# Mutating a nanobody against a DUF6968 protein from Massilia

The target was a DUF6968 domain-containing protein from Massilia, and the sequence used may represent one domain of it.

Target sequence: MEDDISDVISERRLSLATDDGSIASIIVRIGRPLCVAGPEVYRCHFQFLGFDNNKIRYAEGDDSMQALILALTKIASHLYTSAEFRSMRLTLDGQCNLGFPLFVSDHQSTLFPDPIGLLLI

The site combined helical residues with the edge of a strand and neighbouring loops, offering a mix of charged, polar and hydrophobic groups. The binder was a 118-residue nanobody.

Starting nanobody: QVQLQESGGGLVQPGGSLRLSCIASGRNFSKYNVGWFRQVPGKERTFVSGIDGIGDSAYYVNSVKGRFTISRDRAKNTVYLQMNSLKPEDTAVYYCAAAGVLTLKQYWGQGTQVTVSS

In silico complex, binder last:
């Protein structure tokens, strides 16, 4: 396993209000999906610099497209369920919409009083 | 259209208390994340406190921990900021903001002035 993402294909800067009242940057990085074992195992790494202890994470898919899509959904899940986001401290240019996709099933959309669904990507 | 309105600001002596309210109309905000922010003239708006829309977990910047308490009354569609032991440094316009996860829309109130002076 690589200790850092060596081929970053996209980044996004987020803002985090810290305990001392200052603003820190979080860098969301996603790497090029790569075949890692056999022709049907692709891995797409992602990382949050300044968040989640900079841990490198990944998604796997049957092809590079699926690995990328699943990585984006995992990024959204980590950010939108975080205590930082839920306390209104994590923003993109002052907005709570961080620009990452959320998937909501039809079943989930009928269970919540407010729309918590994702517009189709 | 969704509207947030802050109230409860005013002039108070150091060591005094105020309770701010953020009341939402036009939509049920009981599941929204809500935050309090403050702005001093000539400075950017800064985060003060936030409350999770699901579990009501609260967060505070260090400068207000132990003095401020955020809370929610879901039946009244209202979020409160109880401010105790107020200091001159707490003087600012206070804004509430609410965020819905599904729409990723963020709503702001118009602000309420809090002035702490001896």
């Amino acid at each position: 396993m690589e200790d850092d993402i060596s081929d970053v294909i996209s980044e996004r800067r987020l803002s985090l209000a810290t305990d001392d009242g200052s603003i820190a940057s979080i860098i969301v990085r996603i790497g090029r999906p790569l075949c890692v074992a056999g022709p049907e195992v692709y891995r797409c790494h992602f990382q949050f610099l300044g968040f989640d202890n900079n841990k490198i994470r990944y998604a796997e898919g049957d092809d590079s497209m699926q690995a990328l899509i699943l990585a984006l959904t995992k990024i959204a899940s980590h950010l939108y369920t975080s205590a930082e986001f839920r306390s209104m401290r994590l923003t993109l240019d002052g907005q709570c919409n961080l620009g990452f996709p959320l998937f909501v099933s039809d079943h989930q959309s009928t269970l919540f009083p407010d729309p918590i669904g994702l517009l189709l990507i | 259209q969704v509207q947030l309105q802050e109230s409860g600001g005013g002039l108070v002596q150091p060591g005094g208390s105020l309770r701010l309210s953020c009341i939402a109309s036009g939509r049920n905000f009981s599941k929204y994340n809500v935050g309090w922010f403050r702005q001093v003239p000539g400075k950017e708006r800064t985060f003060v406190s936030g409350i999770d829309g699901i579990g009501d977990s609260a967060y505070y910047v260090n400068s207000v921990k132990g003095r401020f308490t955020i809370s929610r009354d879901r039946a009244k569609n209202t979020v409160y900021l109880q401010m105790n032991s107020l200091k001159p440094e707490d003087t600012a316009v206070y804004y509430c903001a609410a965020a819905g996860v599904l729409t990723l829309k963020q709503y702001w109130g118009q602000g309420t002035q809090v002035t702490v002076s001896s």

All structures and binding outcomes here were computed rather than measured. Residues are numbered sequentially along each chain, not by an antibody scheme. A script chose the mutations, and each design was built on and compared with the best so far, called the reference.

## CDR3 and the contacts around Asp19

With Q106R, predicted engagement of the target waned. In the nanobody's CDR3, Gln106 had hydrogen-bonded to the backbone of target Gly94 and Cys96 and rested against Cys96. The arginine variant could not be placed with confidence. A longer, charged side chain probably could not reproduce the fit of glutamine's amide.

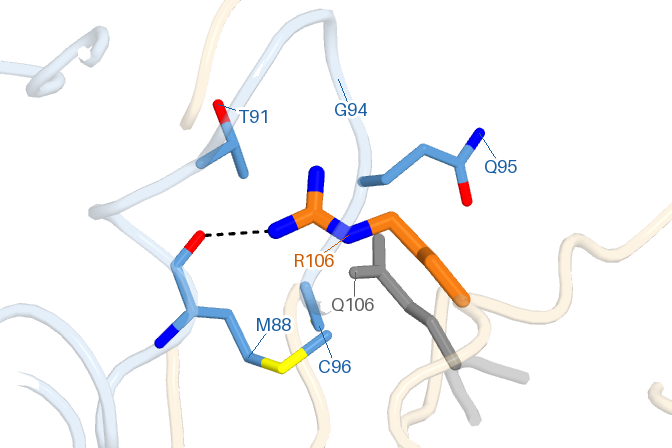
Q106R near target Gly94 and Cys96, with the old side chain in gray, the new one in orange and target residues in blue. Only one of the repeated predictions is pictured each time, with dashes for its possible hydrogen bonds; the text follows the consensus of the predictions, so the two can differ.

Y59K/L104I was predicted to be strongly destabilizing for binding. Tyr59 in CDR2 had hydrogen-bonded to target Asp19 and lain against Ser87 and Arg89, while Leu104 in CDR3 had touched target Tyr80, Asn97 and Leu102. No reliable pose emerged. Lysine lacks the flat ring and isoleucine branches closer to the backbone, so either could have disturbed the fit.

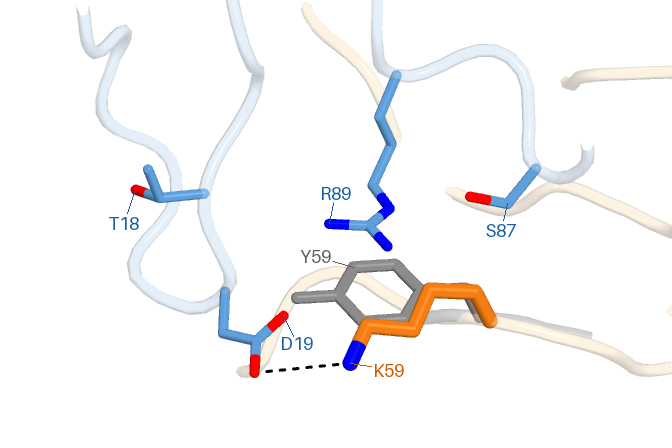
Y59K beside target Asp19, Ser87 and Arg89.

Bearing Y32F/T103I, the nanobody was predicted to bind more strongly, and this design became the reference. CDR1 position 32 only grazed target Asp114, with either ring. In CDR3, Thr103 had made no consistent contact, whereas Ile103 settled against Asp114. The added packing may have helped, though this design could not separate the two mutations.

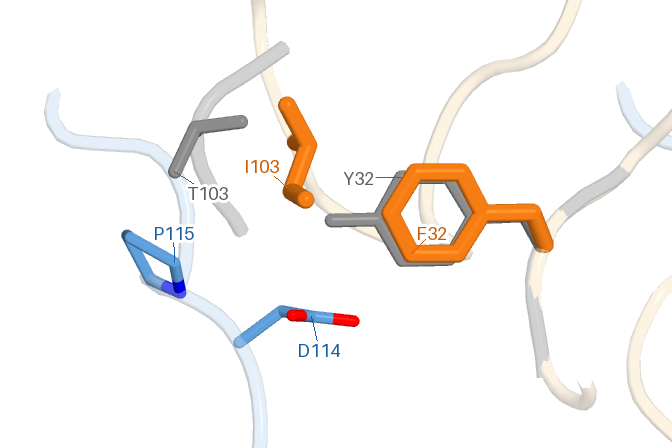
T103I and Y32F near target Asp114 and Pro115, with the old binder overlaid on the new pose.

## CDR1 and its neighbours facing Met88

Predicted engagement fell sharply with G35V. The nanobody's Gly35 had just brushed target Met88, and with valine there was no dependable pose. Glycine has no side chain, so the likely problem was a lack of room for a branched one.

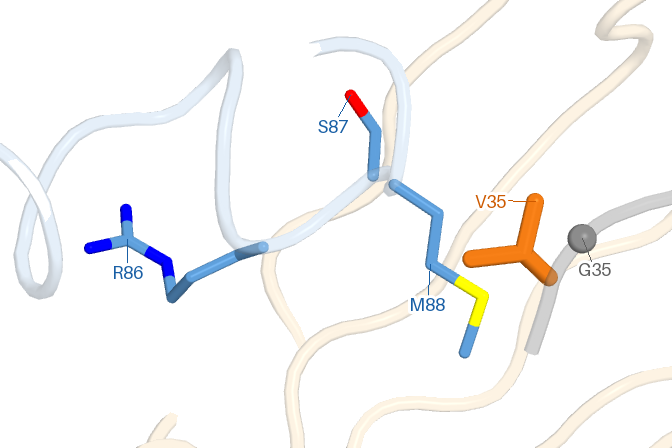
G35V near target Arg86, Ser87 and Met88.

The computed verdict on V34F/Y59L was a large loss of binding. Binder Val34 had only skimmed target Met88, while Tyr59 had hydrogen-bonded to Asp19, including its backbone, and leaned on Arg89. The variant's placement was uncertain. Leucine cannot supply tyrosine's hydroxyl, but a bulky phenylalanine at 34 might also have distorted the nanobody.

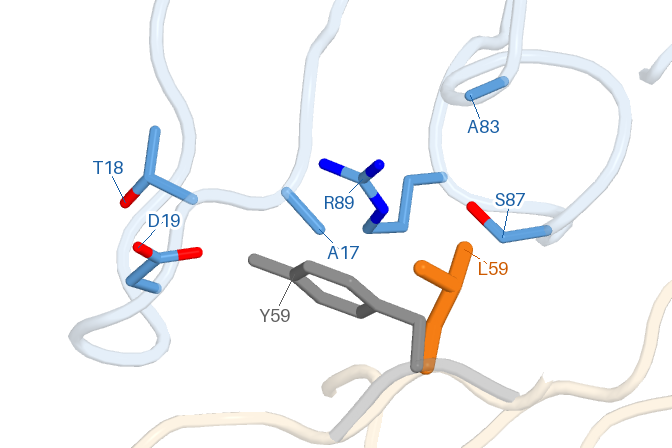
Y59L near target Asp19, Ser87 and Arg89, with the variant overlaid on the earlier design's pose.

## The CDR3 loop and CDR1

Carrying L104N, the nanobody was expected to bind less strongly. Its Leu104 had sat against target Asn97 and Leu118 in the reference, and the mutant yielded no trustworthy pose. Asparagine is similar in size but polar, which suggests that hydrophobic character mattered here.

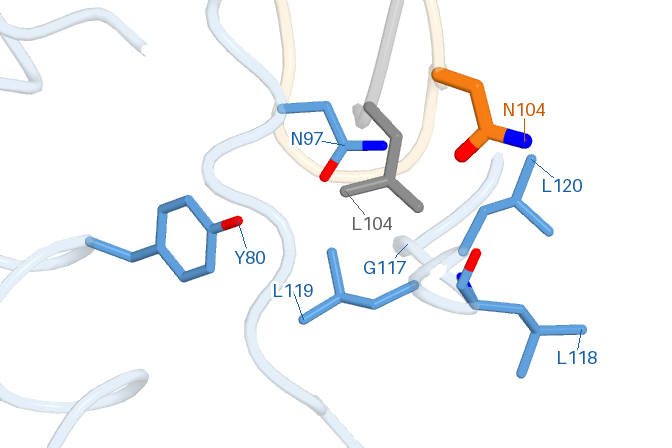
L104N near target Tyr80, Asn97 and Leu118, with the variant overlaid on the earlier design's pose.

Modelled engagement weakened with Q106S. Binder Ser106 still touched target Cys96, but glutamine's hydrogen bonds to the Gly94 and Cys96 backbone were gone, as was its contact with Gln95. Serine can form hydrogen bonds, but it was probably too short to make these.

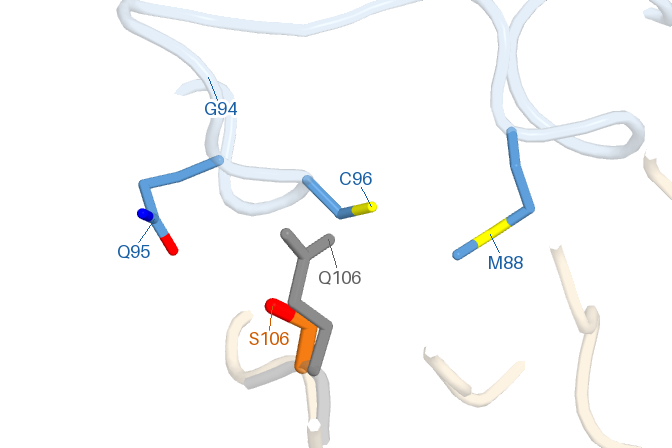
Q106S beside target Gly94, Gln95 and Cys96.

N33S/L102F came out as destabilizing for predicted binding. Asn33 in CDR1 had nestled against target Arg86 and Met88, while the nanobody's Leu102 had lightly touched the target's own Leu102, along with Pro115, Ile116 and Gly117. No convincing pose was found. Shrinking the first side chain or enlarging the second could have been responsible.

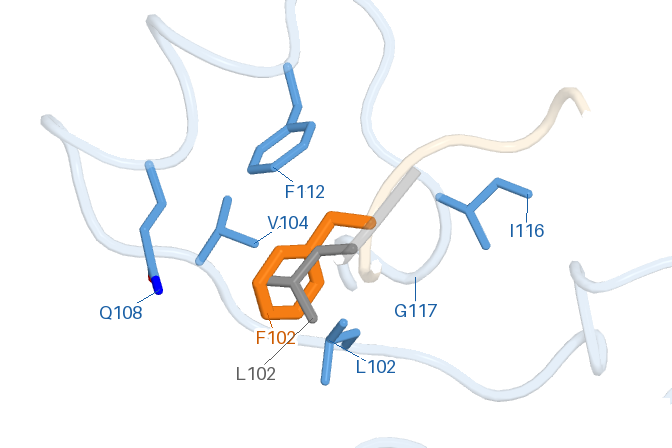
L102F near target Leu102, Phe112, Ile116 and Gly117.

With N28D, the nanobody was predicted to bind more tightly, and the mutation was carried into a new reference. Neither asparagine nor aspartate at this CDR1 position held a steady contact, but binder Lys31 gained one with target Pro113. The effect may have been indirect, through the shape of the loop.

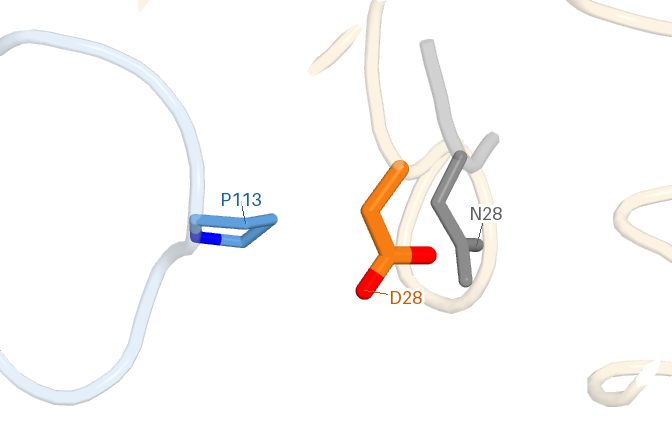
N28D and target Pro113.

Computed engagement declined with I51V/L104Y. CDR2 position 51 stayed at the fringe of target Arg86. Binder Leu104 only grazed target Asn97 in this reference, and tyrosine added no more than a faint touch on Leu119. Such small contact changes did not explain the loss or show which mutation caused it.

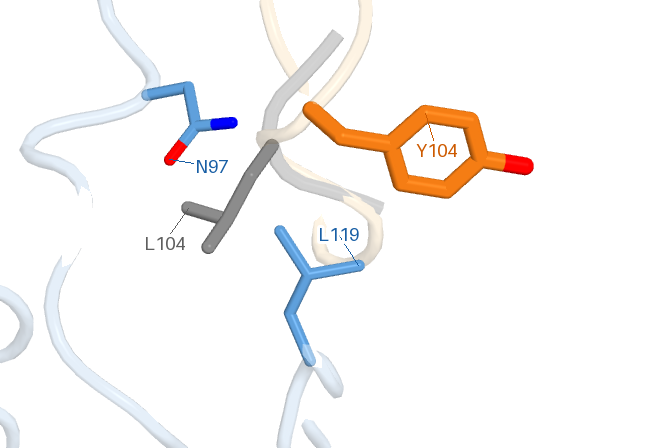
L104Y near target Asn97 and Leu119, with the old binder overlaid on the new pose.

## Around Met88, Cys96 and Asp114

A97I/A99W was predicted to destabilize binding. In CDR3, Ile97 pressed on target Met88, which alanine had only brushed, and Trp99 added Phe85 and Thr91 to Ala99's contacts with Met88 and Cys96. Binder Arg27 also replaced Lys31 against target Pro113. The extra bulk touched more of the target but may have shifted the nanobody into a poorer fit.

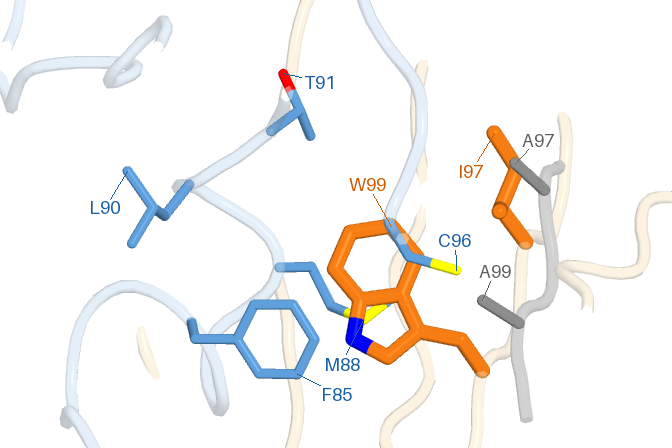
A99W and A97I near target Phe85, Met88, Thr91 and Cys96.

Bearing the reversion F32Y, the nanobody had about the same predicted binding strength, and the reference kept Phe32. The phenylalanine had rested on target Asp114, whereas tyrosine rested on Pro113. The hydroxyl seemed to matter little, hinting that T103I had supplied the earlier gain.

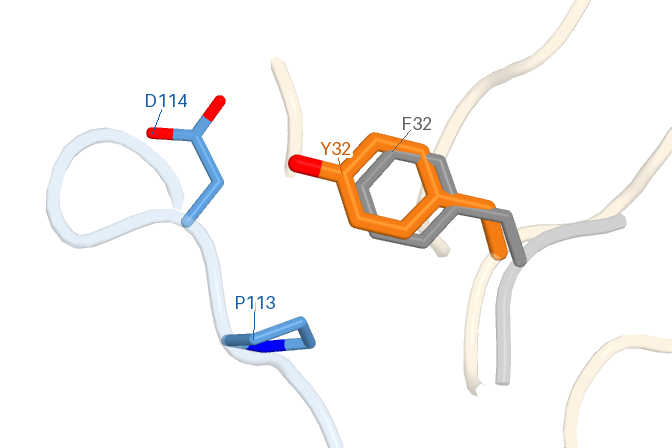
F32Y beside target Pro113 and Asp114.

G35Q sharply reduced predicted engagement. Binder Gly35 had again been only just in contact with target Met88, and the variant could not be positioned reliably. A flexible polar side chain had now fared as poorly as a branched hydrophobic one, pointing to a shortage of space or a backbone that needed glycine.

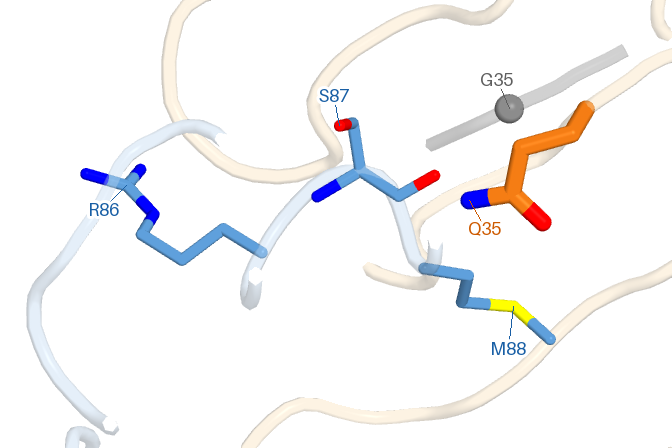
G35Q near target Arg86, Ser87 and Met88.

A99L proved strongly destabilizing in the prediction. Binder Leu99 kept alanine's contacts with target Met88 and Cys96 and reached Phe85. Elsewhere, binder Leu104 gained a backbone hydrogen bond to target Asn97, while Arg27 lost a salt bridge to target Asp114. Alanine seemed to fit best here, although size alone cannot explain why leucine fared worse than the tryptophan-containing pair.

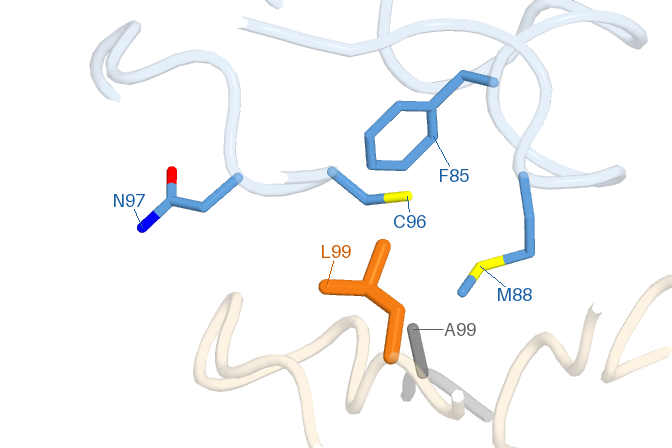
A99L among target Phe85, Met88, Cys96 and Asn97.

With G100D in CDR3, the nanobody was expected to bind more strongly, and this design became the reference. Neither residue contacted the target consistently. Binder Arg27 even lost its salt bridge to target Asp114, and Lys31 left Pro113, so the contacts did not account for the gain. Replacing glycine can stiffen a loop, which is one possible explanation.

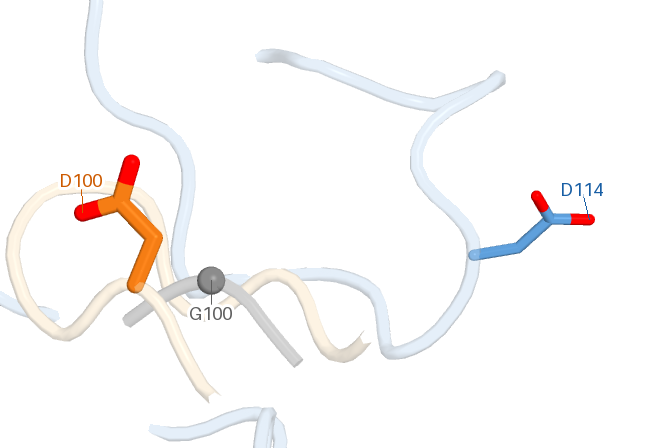
G100D and target Asp114.

## Polar contacts in CDR3 and CDR2

Predicted engagement dropped with Q106T. Binder Gln106 had lain against target Met88 and Cys96 while hydrogen-bonding to the Gly94 and Cys96 backbone. Threonine only skimmed Met88 and Cys96 and made neither bond. Together with the serine and arginine designs, this suggested that the position needed both glutamine's reach and its amide.

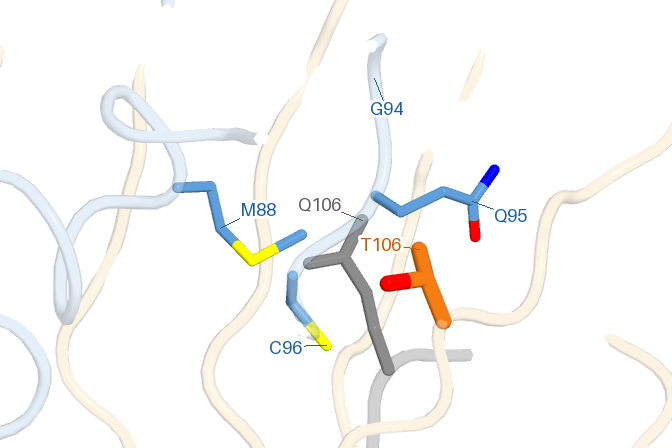
Q106T near target Met88, Gly94 and Cys96.

The modelled verdict on D52Y was a severe loss of binding. Asp52 in CDR2 had sat against target Arg86 and formed a salt bridge with it, and the tyrosine variant had no reliable pose. Losing the negative charge was a likely cause, perhaps compounded by the ring's bulk.

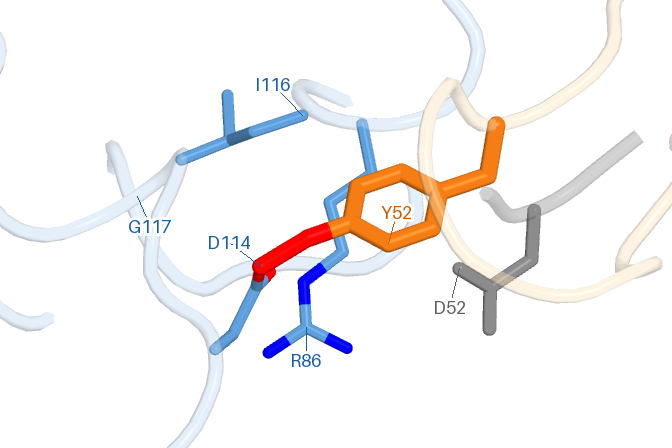
D52Y near target Arg86, Asp114 and Ile116.

Bearing D52G/L104F, the nanobody was predicted to bind far less strongly. Its Gly52 lost the salt bridge and hardly reached target Arg86. Phe104 kept leucine's contacts with target Tyr80 and Asn97 but traded Phe85 for Cys96. The missing charge pair was the likelier cause given D52Y, though L104F was never tested alone.

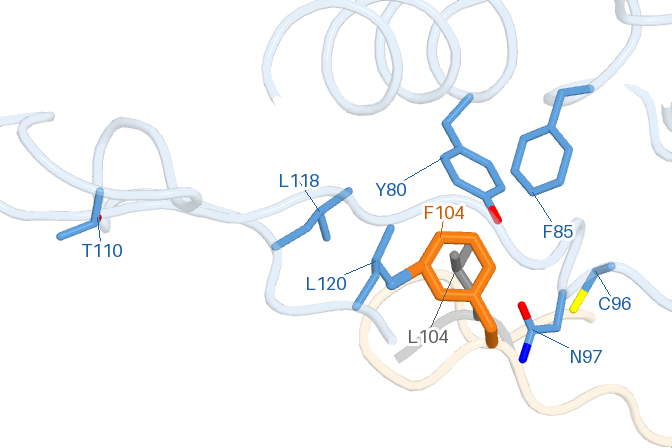
L104F among target Tyr80, Phe85, Cys96 and Asn97.

## What this target wants from a binder

The best design overall carried N28D/Y32F/G100D/T103I. Its predicted binding was far better than that of the start, with moderate confidence in the modelled interface.

Final nanobody: QVQLQESGGGLVQPGGSLRLSCIASGRDFSKFNVGWFRQVPGKERTFVSGIDGIGDSAYYVNSVKGRFTISRDRAKNTVYLQMNSLKPEDTAVYYCAAADVLILKQYWGQGTQVTVSS

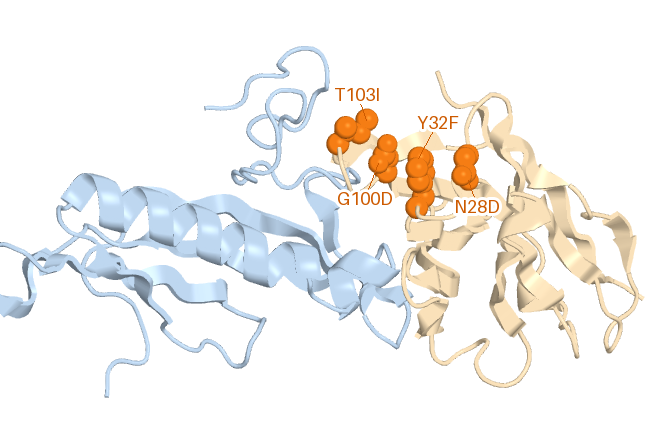
The final complex, with the target in pale blue, the binder in pale orange and side chains that differ from the start as orange spheres.

None of the four mutated residues made a steady contact in the final model. The predictions favored keeping the central contacts and adjusting the CDR1 and CDR3 positions around them.

At the centre, they favored an acidic binder Asp52 opposite target Arg86, and Gln106 with its amide reaching the backbone of target Gly94 and Cys96. Around target Met88 they favored very small residues, the nanobody's Gly35 and Ala99. Binder Leu104 appeared to suit the patch formed by target Tyr80, Phe85 and Asn97, where a polar replacement lowered predicted binding.

Binder Tyr59, hydrogen-bonded to target Asp19, and Asn33, against target Arg86 and Met88, also looked worth keeping, though both were only changed in pairs. Two framework residues went untested: Phe47 lay on target Ala17, Met88 and Arg89, and Asn62 shared a backbone hydrogen bond with target Asp19.

The predictions argued against removing the charge at binder position 52, lengthening or shortening the side chain at 106, and adding bulk near target Met88, even when that bulk created new contacts.